The binder covers a histidine-rich helical surface, with a hydrophobic patch and an adjoining strand and loops, on a DinB-like domain-containing protein from unclassified Armatimonadota. The structures and outcomes described here are all computed predictions, with no measured affinities behind them.

The target's sequence is: MTDLEFVFDGWQGYHSSIVSALAPLTVEQFGFRLHPEMMSAGELAWHIADGRVIWFERIQAPGIEPLARELRDRHQRAPRVFNAAELCNWLERTWQMVKATLSQWTVEDLRVTYTHNYQGANLAVSRQWTIWRIMAHDIHHGGQLSELLAAQDIFPHGLTWLGGHLTEPKKIP

The starting design, a 76-residue minibinder, is: MTDEEFLEEYLERIVEGDEDVEDELEDALINFYFDYFDSGRPSALAYDVMARFYAAGDFEDLRELAREILELLRRR

Folding the sequences together gives this model.
């Protein structure tokens, strides 16, 4: 286990809880929204995975180029009706890119910065801050997803318990 | 100024032929995209905007698409 795999241990469990929550959903359940001006469950799920790709491209994550190209190709076409197999596949492939990054990089790699323009100002952003924010982004939208499913009387245990006890606490003698 | 208003300003400069802002336009689109989604709004507009941006092959394509994007942003 690398230092980054240790520091971010638990993210895998949360990712798995999102996938498990989506896997049994129907096309109709993915199309559900609380309000016409709010995201549907399908849109939210795609956004979670897309966020990983967009920001991990900026940090030049290992294995990012094919995912970034696929994201761009898909955005060149109108969004399709969402289904569980497609959403879970995209979430899992983007997760494997995150996992590869954590298994290959060191703390020194996380000190690297890049430039992001925000409203005309160039800001220095670290890889460390970017990775932290994408983990937070997963959790933030996972909470929204949990509420959207609860409105439909769907209560996925793993997601409600933030990945459950996949990592901690461990039973001791 | 909102991320949407700022994006519109950059797009207007693209329409006028200002090649200097092209390198920063993707950042402006990403700022808009995440601000729009994080506010809980439906994805259709954000997807259409990003789809048109990624369809551009060169600067002249981008100028034509920037006009279309501005029309989309202003119609709602």
């Amino acid at each position: 286990m690398t230092d980054l795999e240790f520091v971010f241990d638990g993210w895998q469990g949360y990712h798995s809880s999102i996938v498990s929550a989506l896997a049994p959903l129907t096309v109709e359940q993915f199309g559900f929204r609380l309000h016409p001006e709010m995201m549907s469950a399908g849109e939210l799920a795609w956004h979670i995975a897309d966020g990983r790709v967009i920001w991990f491209e900026r940090i030049q994550a290992p294995g990012i180029e094919p995912l970034a190209r696929e994201l761009r190709d898909r955005h060149q076409r109108a969004p399709r009706v969402f289904n569980a197999a497609e959403l879970c596949n995209w979430l899992e492939r983007t997760w494997q890119m995150v996992k590869a990054t954590l298994s290959q990089w060191t703390v020194e790699d996380l000190r690297v910065t890049y430039t992001h323009n925000y409203q005309g100002a160039n800001l220095a952003v670290s890889r460390q801050w970017t990775i932290w924010r994408i983990m937070a982004h997963d959790i933030h939208h996972g909470g929204q997803l949990s509420e959207l499913l609860a409105a439909q009387d769907i209560f996925p245990h793993g997601l409600t318990w933030l990945g459950g006890h996949l990592t901690e606490p461990k039973k001791i003698p | 100024m909102t991320d949407e208003e700022f994006l519109e300003e950059y797009l207007e400069r693209i329409v006028e032929g200002d090649e200097d802002v092209e390198d920063e336009l993707e950042d402006a689109l990403i700022n808009f995209y995440f601000d729009y989604f994080d506010s809980g709004r439906p994805s259709a507009l954000a997807y259409d905007v990003m789809a048109r941006f990624y369809a551009a092959g060169d600067f002249e394509d981008l100028r034509e698409l920037a006009r279309e994007i501005l029309e989309l942003l202003r119609r709602r």

The binder's second helix lies across target H47, I54 and W55 and reaches the strand at H116 to Y118. Its first helix meets target Q119, and its third runs past target E43 and H75. Each variant is made from the best design so far and compared with it.

How does E24D change binding to the target? It leaves predicted binding about as it is. On the binder's second helix, glutamate and the shorter aspartate both rest against target N117 and carry the same charge. The starting design stays.

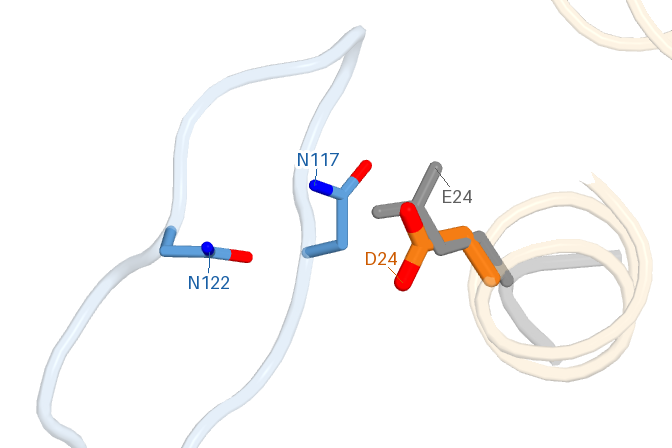
E24D is shown near target N117 and N122, with the old side chain gray, the new one orange and target residues blue. Only one of the repeated predictions is pictured each time, with dashes for its possible hydrogen bonds; some don't hold up in repeat predictions, and the text doesn't count them.

Is F37L deleterious to binding? No, it is predicted to be advantageous. This second-helix position sits against target M39 and H47 with either side chain, so leucine may simply fit there better than a broad aromatic ring. Elsewhere, binder Y47 gains contact with target E43, while binder D3 loses target Y118. The swap is kept.

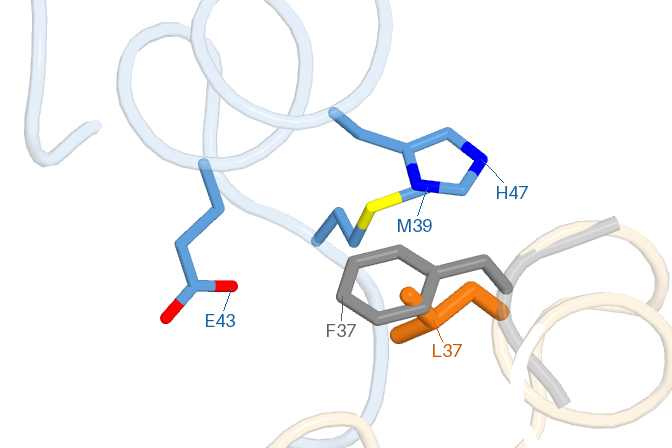
F37L is shown with target M39, E43 and H47.

Say we put Y33F+D38K into the binder: gain, loss, or no real change? A large predicted loss, with no reliable placement on the target. In the second helix, binder Y33 only grazes the target beforehand, while D38 hydrogen-bonds to target H47 and H141. A long, positive lysine probably suits those histidines poorly, though the swaps cannot be judged separately. Both are dropped.

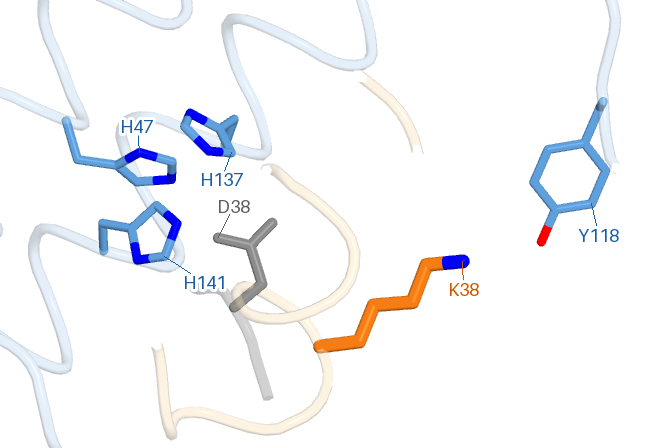
D38K is shown with target H47, Y118, H137 and H141, with the variant laid onto the earlier design's pose.

Might Y47N make this a weaker binder? It is predicted to be stronger, in fact. The third-helix tyrosine lies against target E43 and R80, whereas asparagine touches target H75 and hydrogen-bonds to it. A short amide seems a good partner for that histidine, and binder G40 also gains a backbone hydrogen bond with target M39. The swap carries forward.

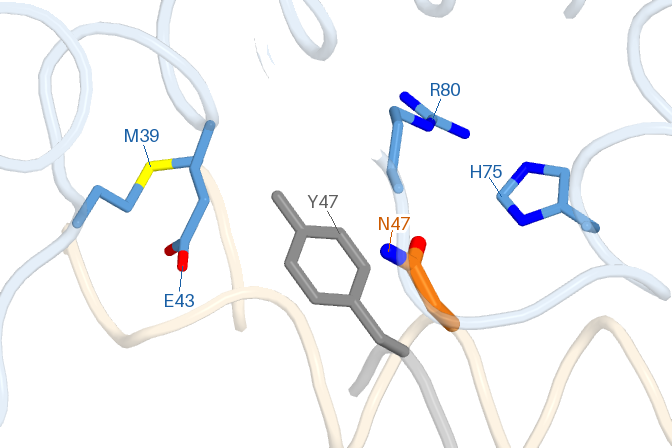
Y47N is shown with target M39, E43, H75 and R80.

What does Y33L+D38N do to the strength of the complex? It greatly weakens the modelled complex, leaving the binder's position uncertain. Before these swaps, binder Y33 rests on target I54 and H75, and binder D38 hydrogen-bonds to target H47, H137 and H141. Asparagine keeps aspartate's size without its charge, and leucine lacks tyrosine's ring and hydroxyl. Either change could be responsible, and neither is kept.

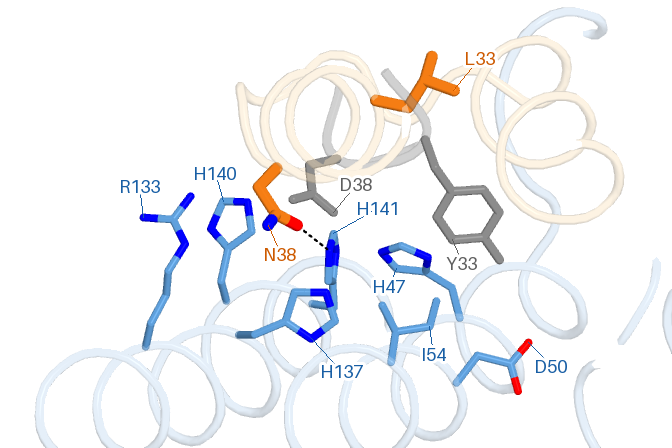
Y33L+D38N is shown with target H47, I54, H137 and H141 among the surrounding residues.

How does G40W alter binding? It erodes predicted binding. This binder loop position keeps its backbone hydrogen bond to target M39, and tryptophan adds contact with target M38, Q144 and L148, although binder Y10 loses its bond to target N117. The loop may need glycine's flexibility more than it needs extra contact. Glycine stays.

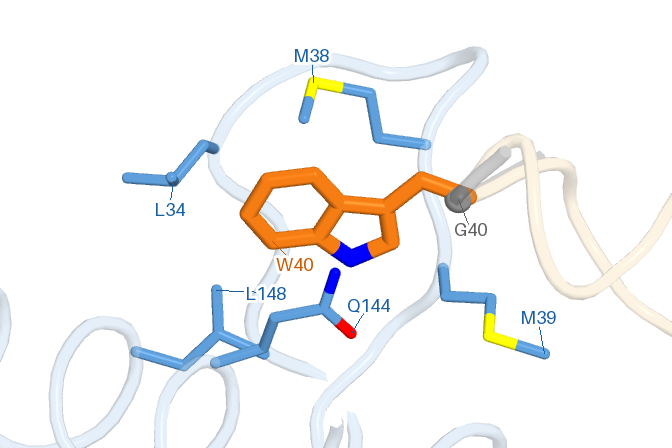
G40W is shown with target L34, M38, M39, Q144 and L148.

Is L37F harmful to binding? Yes, it is predicted to be harmful. The restored phenylalanine touches target M39 and H47 just as leucine does. This agrees with the earlier comparison and suggests that shape matters even when the partners are unchanged. Leucine stays.

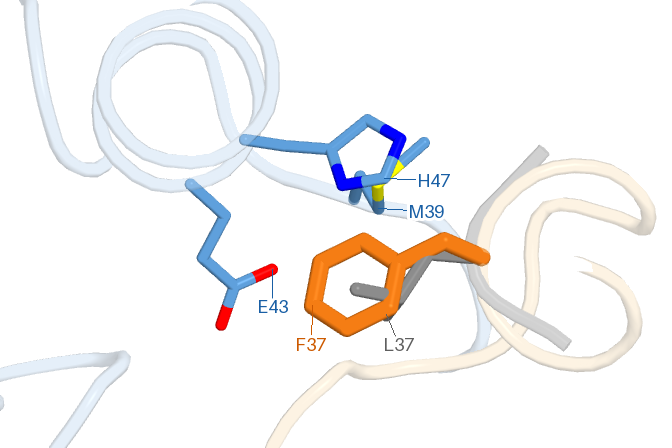
L37F is shown with target M39, E43 and H47.

Suppose we build in L37F+S43A: does binding gain, lose or hold steady? The prediction is a large loss, and no dependable bound arrangement emerges. Binder L37 ordinarily meets target M39 and H47, while S43, on the third helix, touches target E43 and bonds to it through the backbone. Since L37F alone costs less, removing the serine hydroxyl appears to add harm, at least alongside phenylalanine. The pair is discarded.

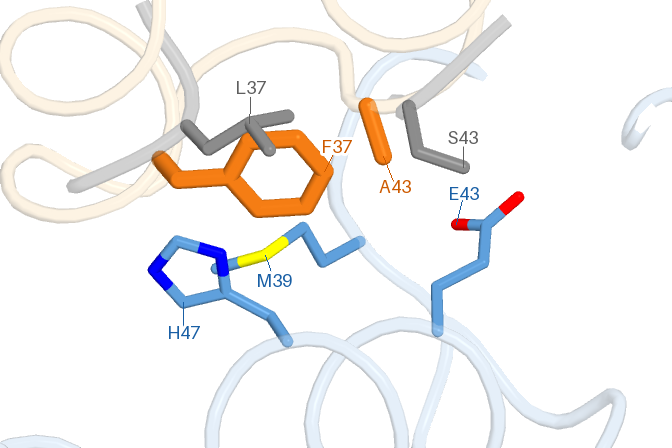
L37F+S43A is shown with target M39, E43 and H47.

Would D3T+R41V make the binder weaker? Yes, it is predicted to be far weaker. In the first helix, binder D3 hydrogen-bonds to target Q119, while threonine leans on target Y118 instead. Binder loop position 41 only brushes the area around target E37 either way, but valine removes a positive charge near that acid. Binder D38 also loses its bond to target H137. The blame cannot be divided, and neither swap is kept.

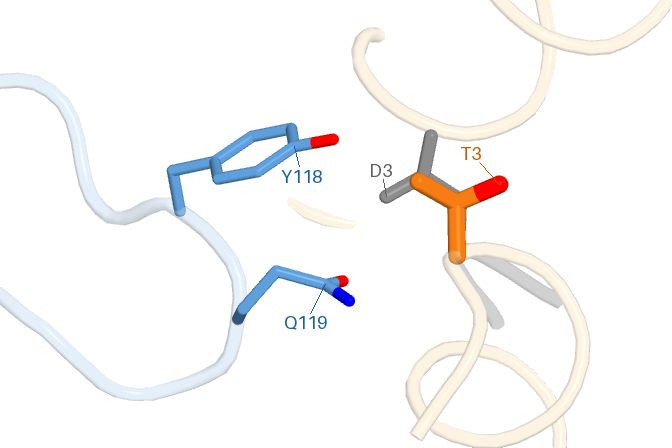
D3T is shown with target Y118 and Q119.

What does A51G do to the complex? It strengthens it, by prediction. This third-helix position hardly reaches target H75 and Q76 with either residue, so the effect looks indirect. Binder Y33 now hydrogen-bonds to target H75 instead of resting on it, binder S43 gains a bond to target E43, and binder Y54 meets target Q76. Removing the methyl may let these neighbours settle. The swap is kept.

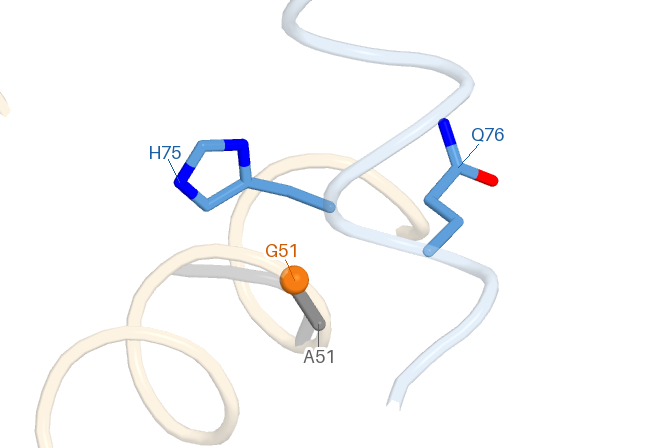
A51G is shown with target H75 and Q76.

How does F34M affect binding? It sharply erodes predicted binding. Binder F34, in the second helix, lies against target H47, G51, I54 and W55. Methionine loses the contact with W55, and binder D27 loses its salt bridge to target R58 and its backbone bond to target N117. A rigid ring probably seats this helix better than a flexible chain does. Phenylalanine stays.

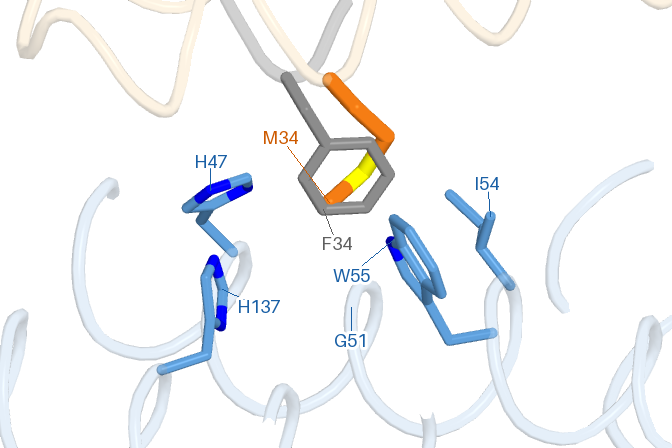
F34M is shown with target H47, G51, I54, W55 and H137.

Is D3N+L65K deleterious to binding? No, the pair is computed to be advantageous. Binder N3 keeps aspartate's hydrogen bond to target Q119 and also bonds to and lies against target Y118. Binder position 65, on the fourth helix, has no lasting contact with the target before or after, while binder A55 gains contact with target Q76. The amide offers the more visible explanation, but lysine could contribute through charge or the fold. Both carry forward.

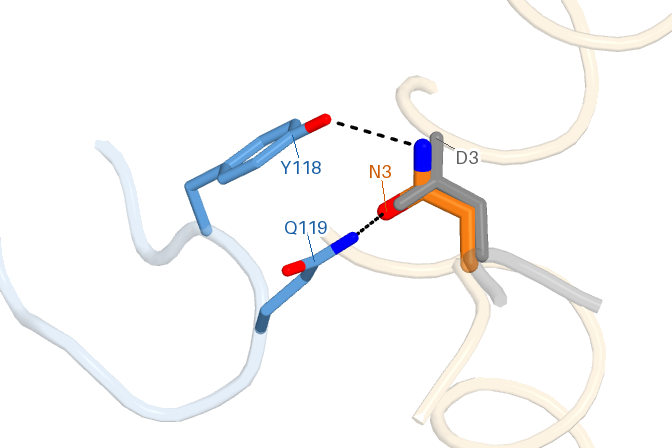
D3N is shown with target Y118 and Q119.

Say we introduce R41M+N47Q: gain, loss, or much the same? A large loss in predicted binding. Binder position 41 stays at the fringe of target E37 and M39, now without its charge. Glutamine at binder position 47 scarcely reaches target H75, and the hydrogen bonds to that histidine from binder N47 and Y33 disappear. The longer amide may fit poorly, though the lost arginine could matter too. Both swaps are dropped.

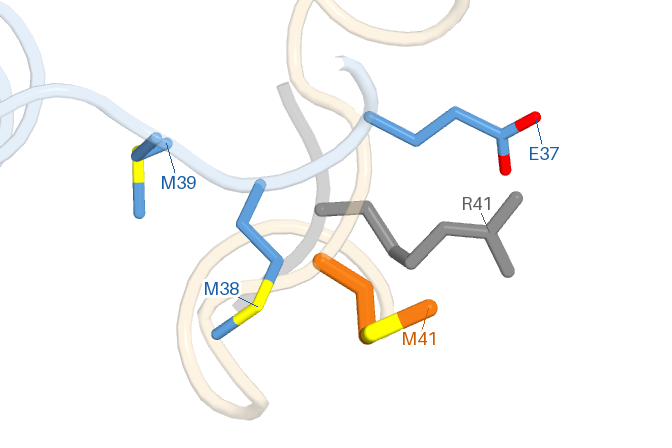
R41M is shown with target E37, M38 and M39.

Could I30T+G51L make this a weaker binder? Yes, a much weaker one is predicted. Binder I30, on the second helix, nestles against target I54, W55 and H116; threonine keeps W55 and bonds to target R58 but gives up the rest. Binder L51 presses on target H75 and A78, while binder Y33 and N47 lose their bonds to H75. Poorer hydrophobic cover and crowding are both plausible causes. Neither swap is kept.

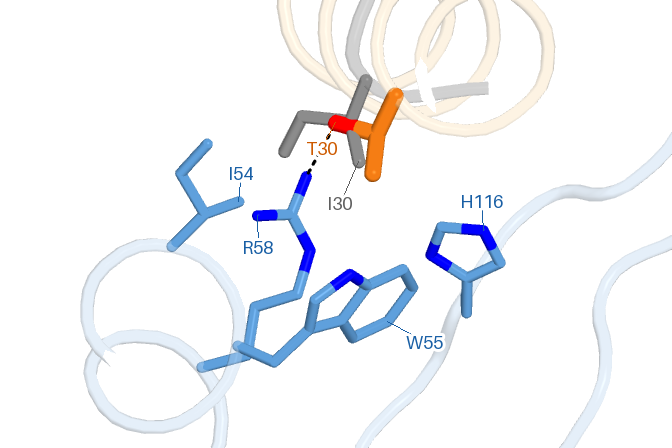
I30T is shown with target I54, W55, R58 and H116.

What does L37V do to the strength of the complex? It greatly lowers the predicted strength. Valine still touches target M39 and H47, but hydrogen bonds from binder Y33 to target H75 and from binder S43 to target E43 are lost. Shorter than leucine and less suited to a helix, valine may disturb how the binder sits. Leucine stays.

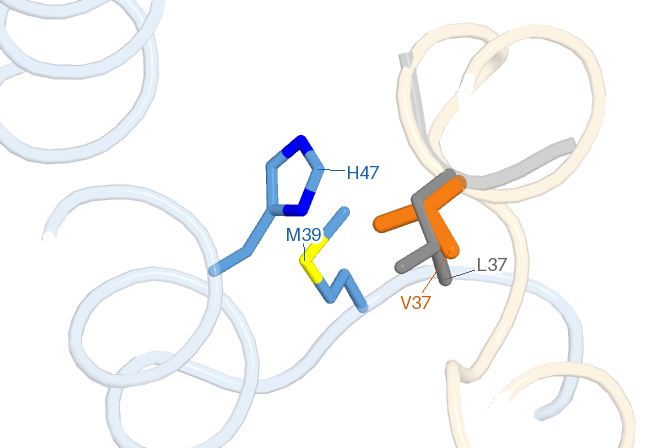
L37V is shown with target M39 and H47.

How does G51A in the binder change binding? It erodes predicted binding. Alanine, like glycine, only skims target H75 and Q76, yet binder Y33 and N47 lose their hydrogen bonds to H75, and binder A55 parts from Q76. This supports the idea that even a methyl hinders close approach here. Glycine stays.

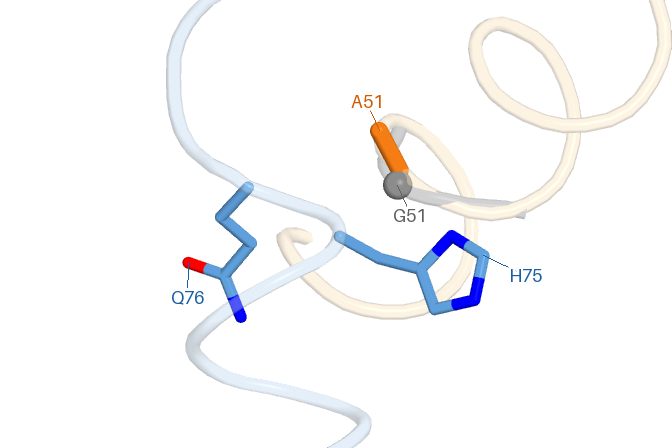
G51A is shown with target H75 and Q76.

The best design overall carries D3N+F37L+Y47N+A51G+L65K. It is predicted to bind far better than the start, and its interface is modelled with confidence.

Its sequence is: MTNEEFLEEYLERIVEGDEDVEDELEDALINFYFDYLDSGRPSALANDVMGRFYAAGDFEDLREKAREILELLRRR

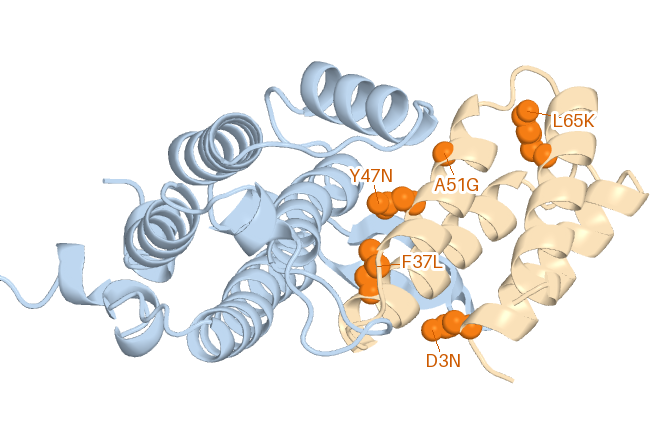
The whole final complex is shown with the target pale blue, the binder pale orange and the side chains that differ from the start as orange spheres.

Against this target, the predictions favor a second helix with well-fitted hydrophobic side chains: binder I30 and an aromatic F34 over target I54 and W55, and leucine, in preference to phenylalanine or valine, at position 37 against target M39 and H47. Polar contacts flank them, with binder D27 pairing with target R58, binder N31 bonding to the target strand, and an acidic binder D38 facing target H47, H137 and H141.

Around target H75, they favor hydrogen bonds from binder Y33 and a short amide at position 47, with glycine at position 51 leaving room. They also favor glycine at binder position 40, serine at 43 beside target E43, and asparagine at 3 beside target Y118 and Q119. The preferences at binder positions 3, 30, 33, 38 and 43, like the case for keeping R41, rest on paired swaps and are less certain. The predictions argue against adding bulk at binder positions 40 and 51, replacing the ring at 34 with methionine, and changing Y33 and D38 together.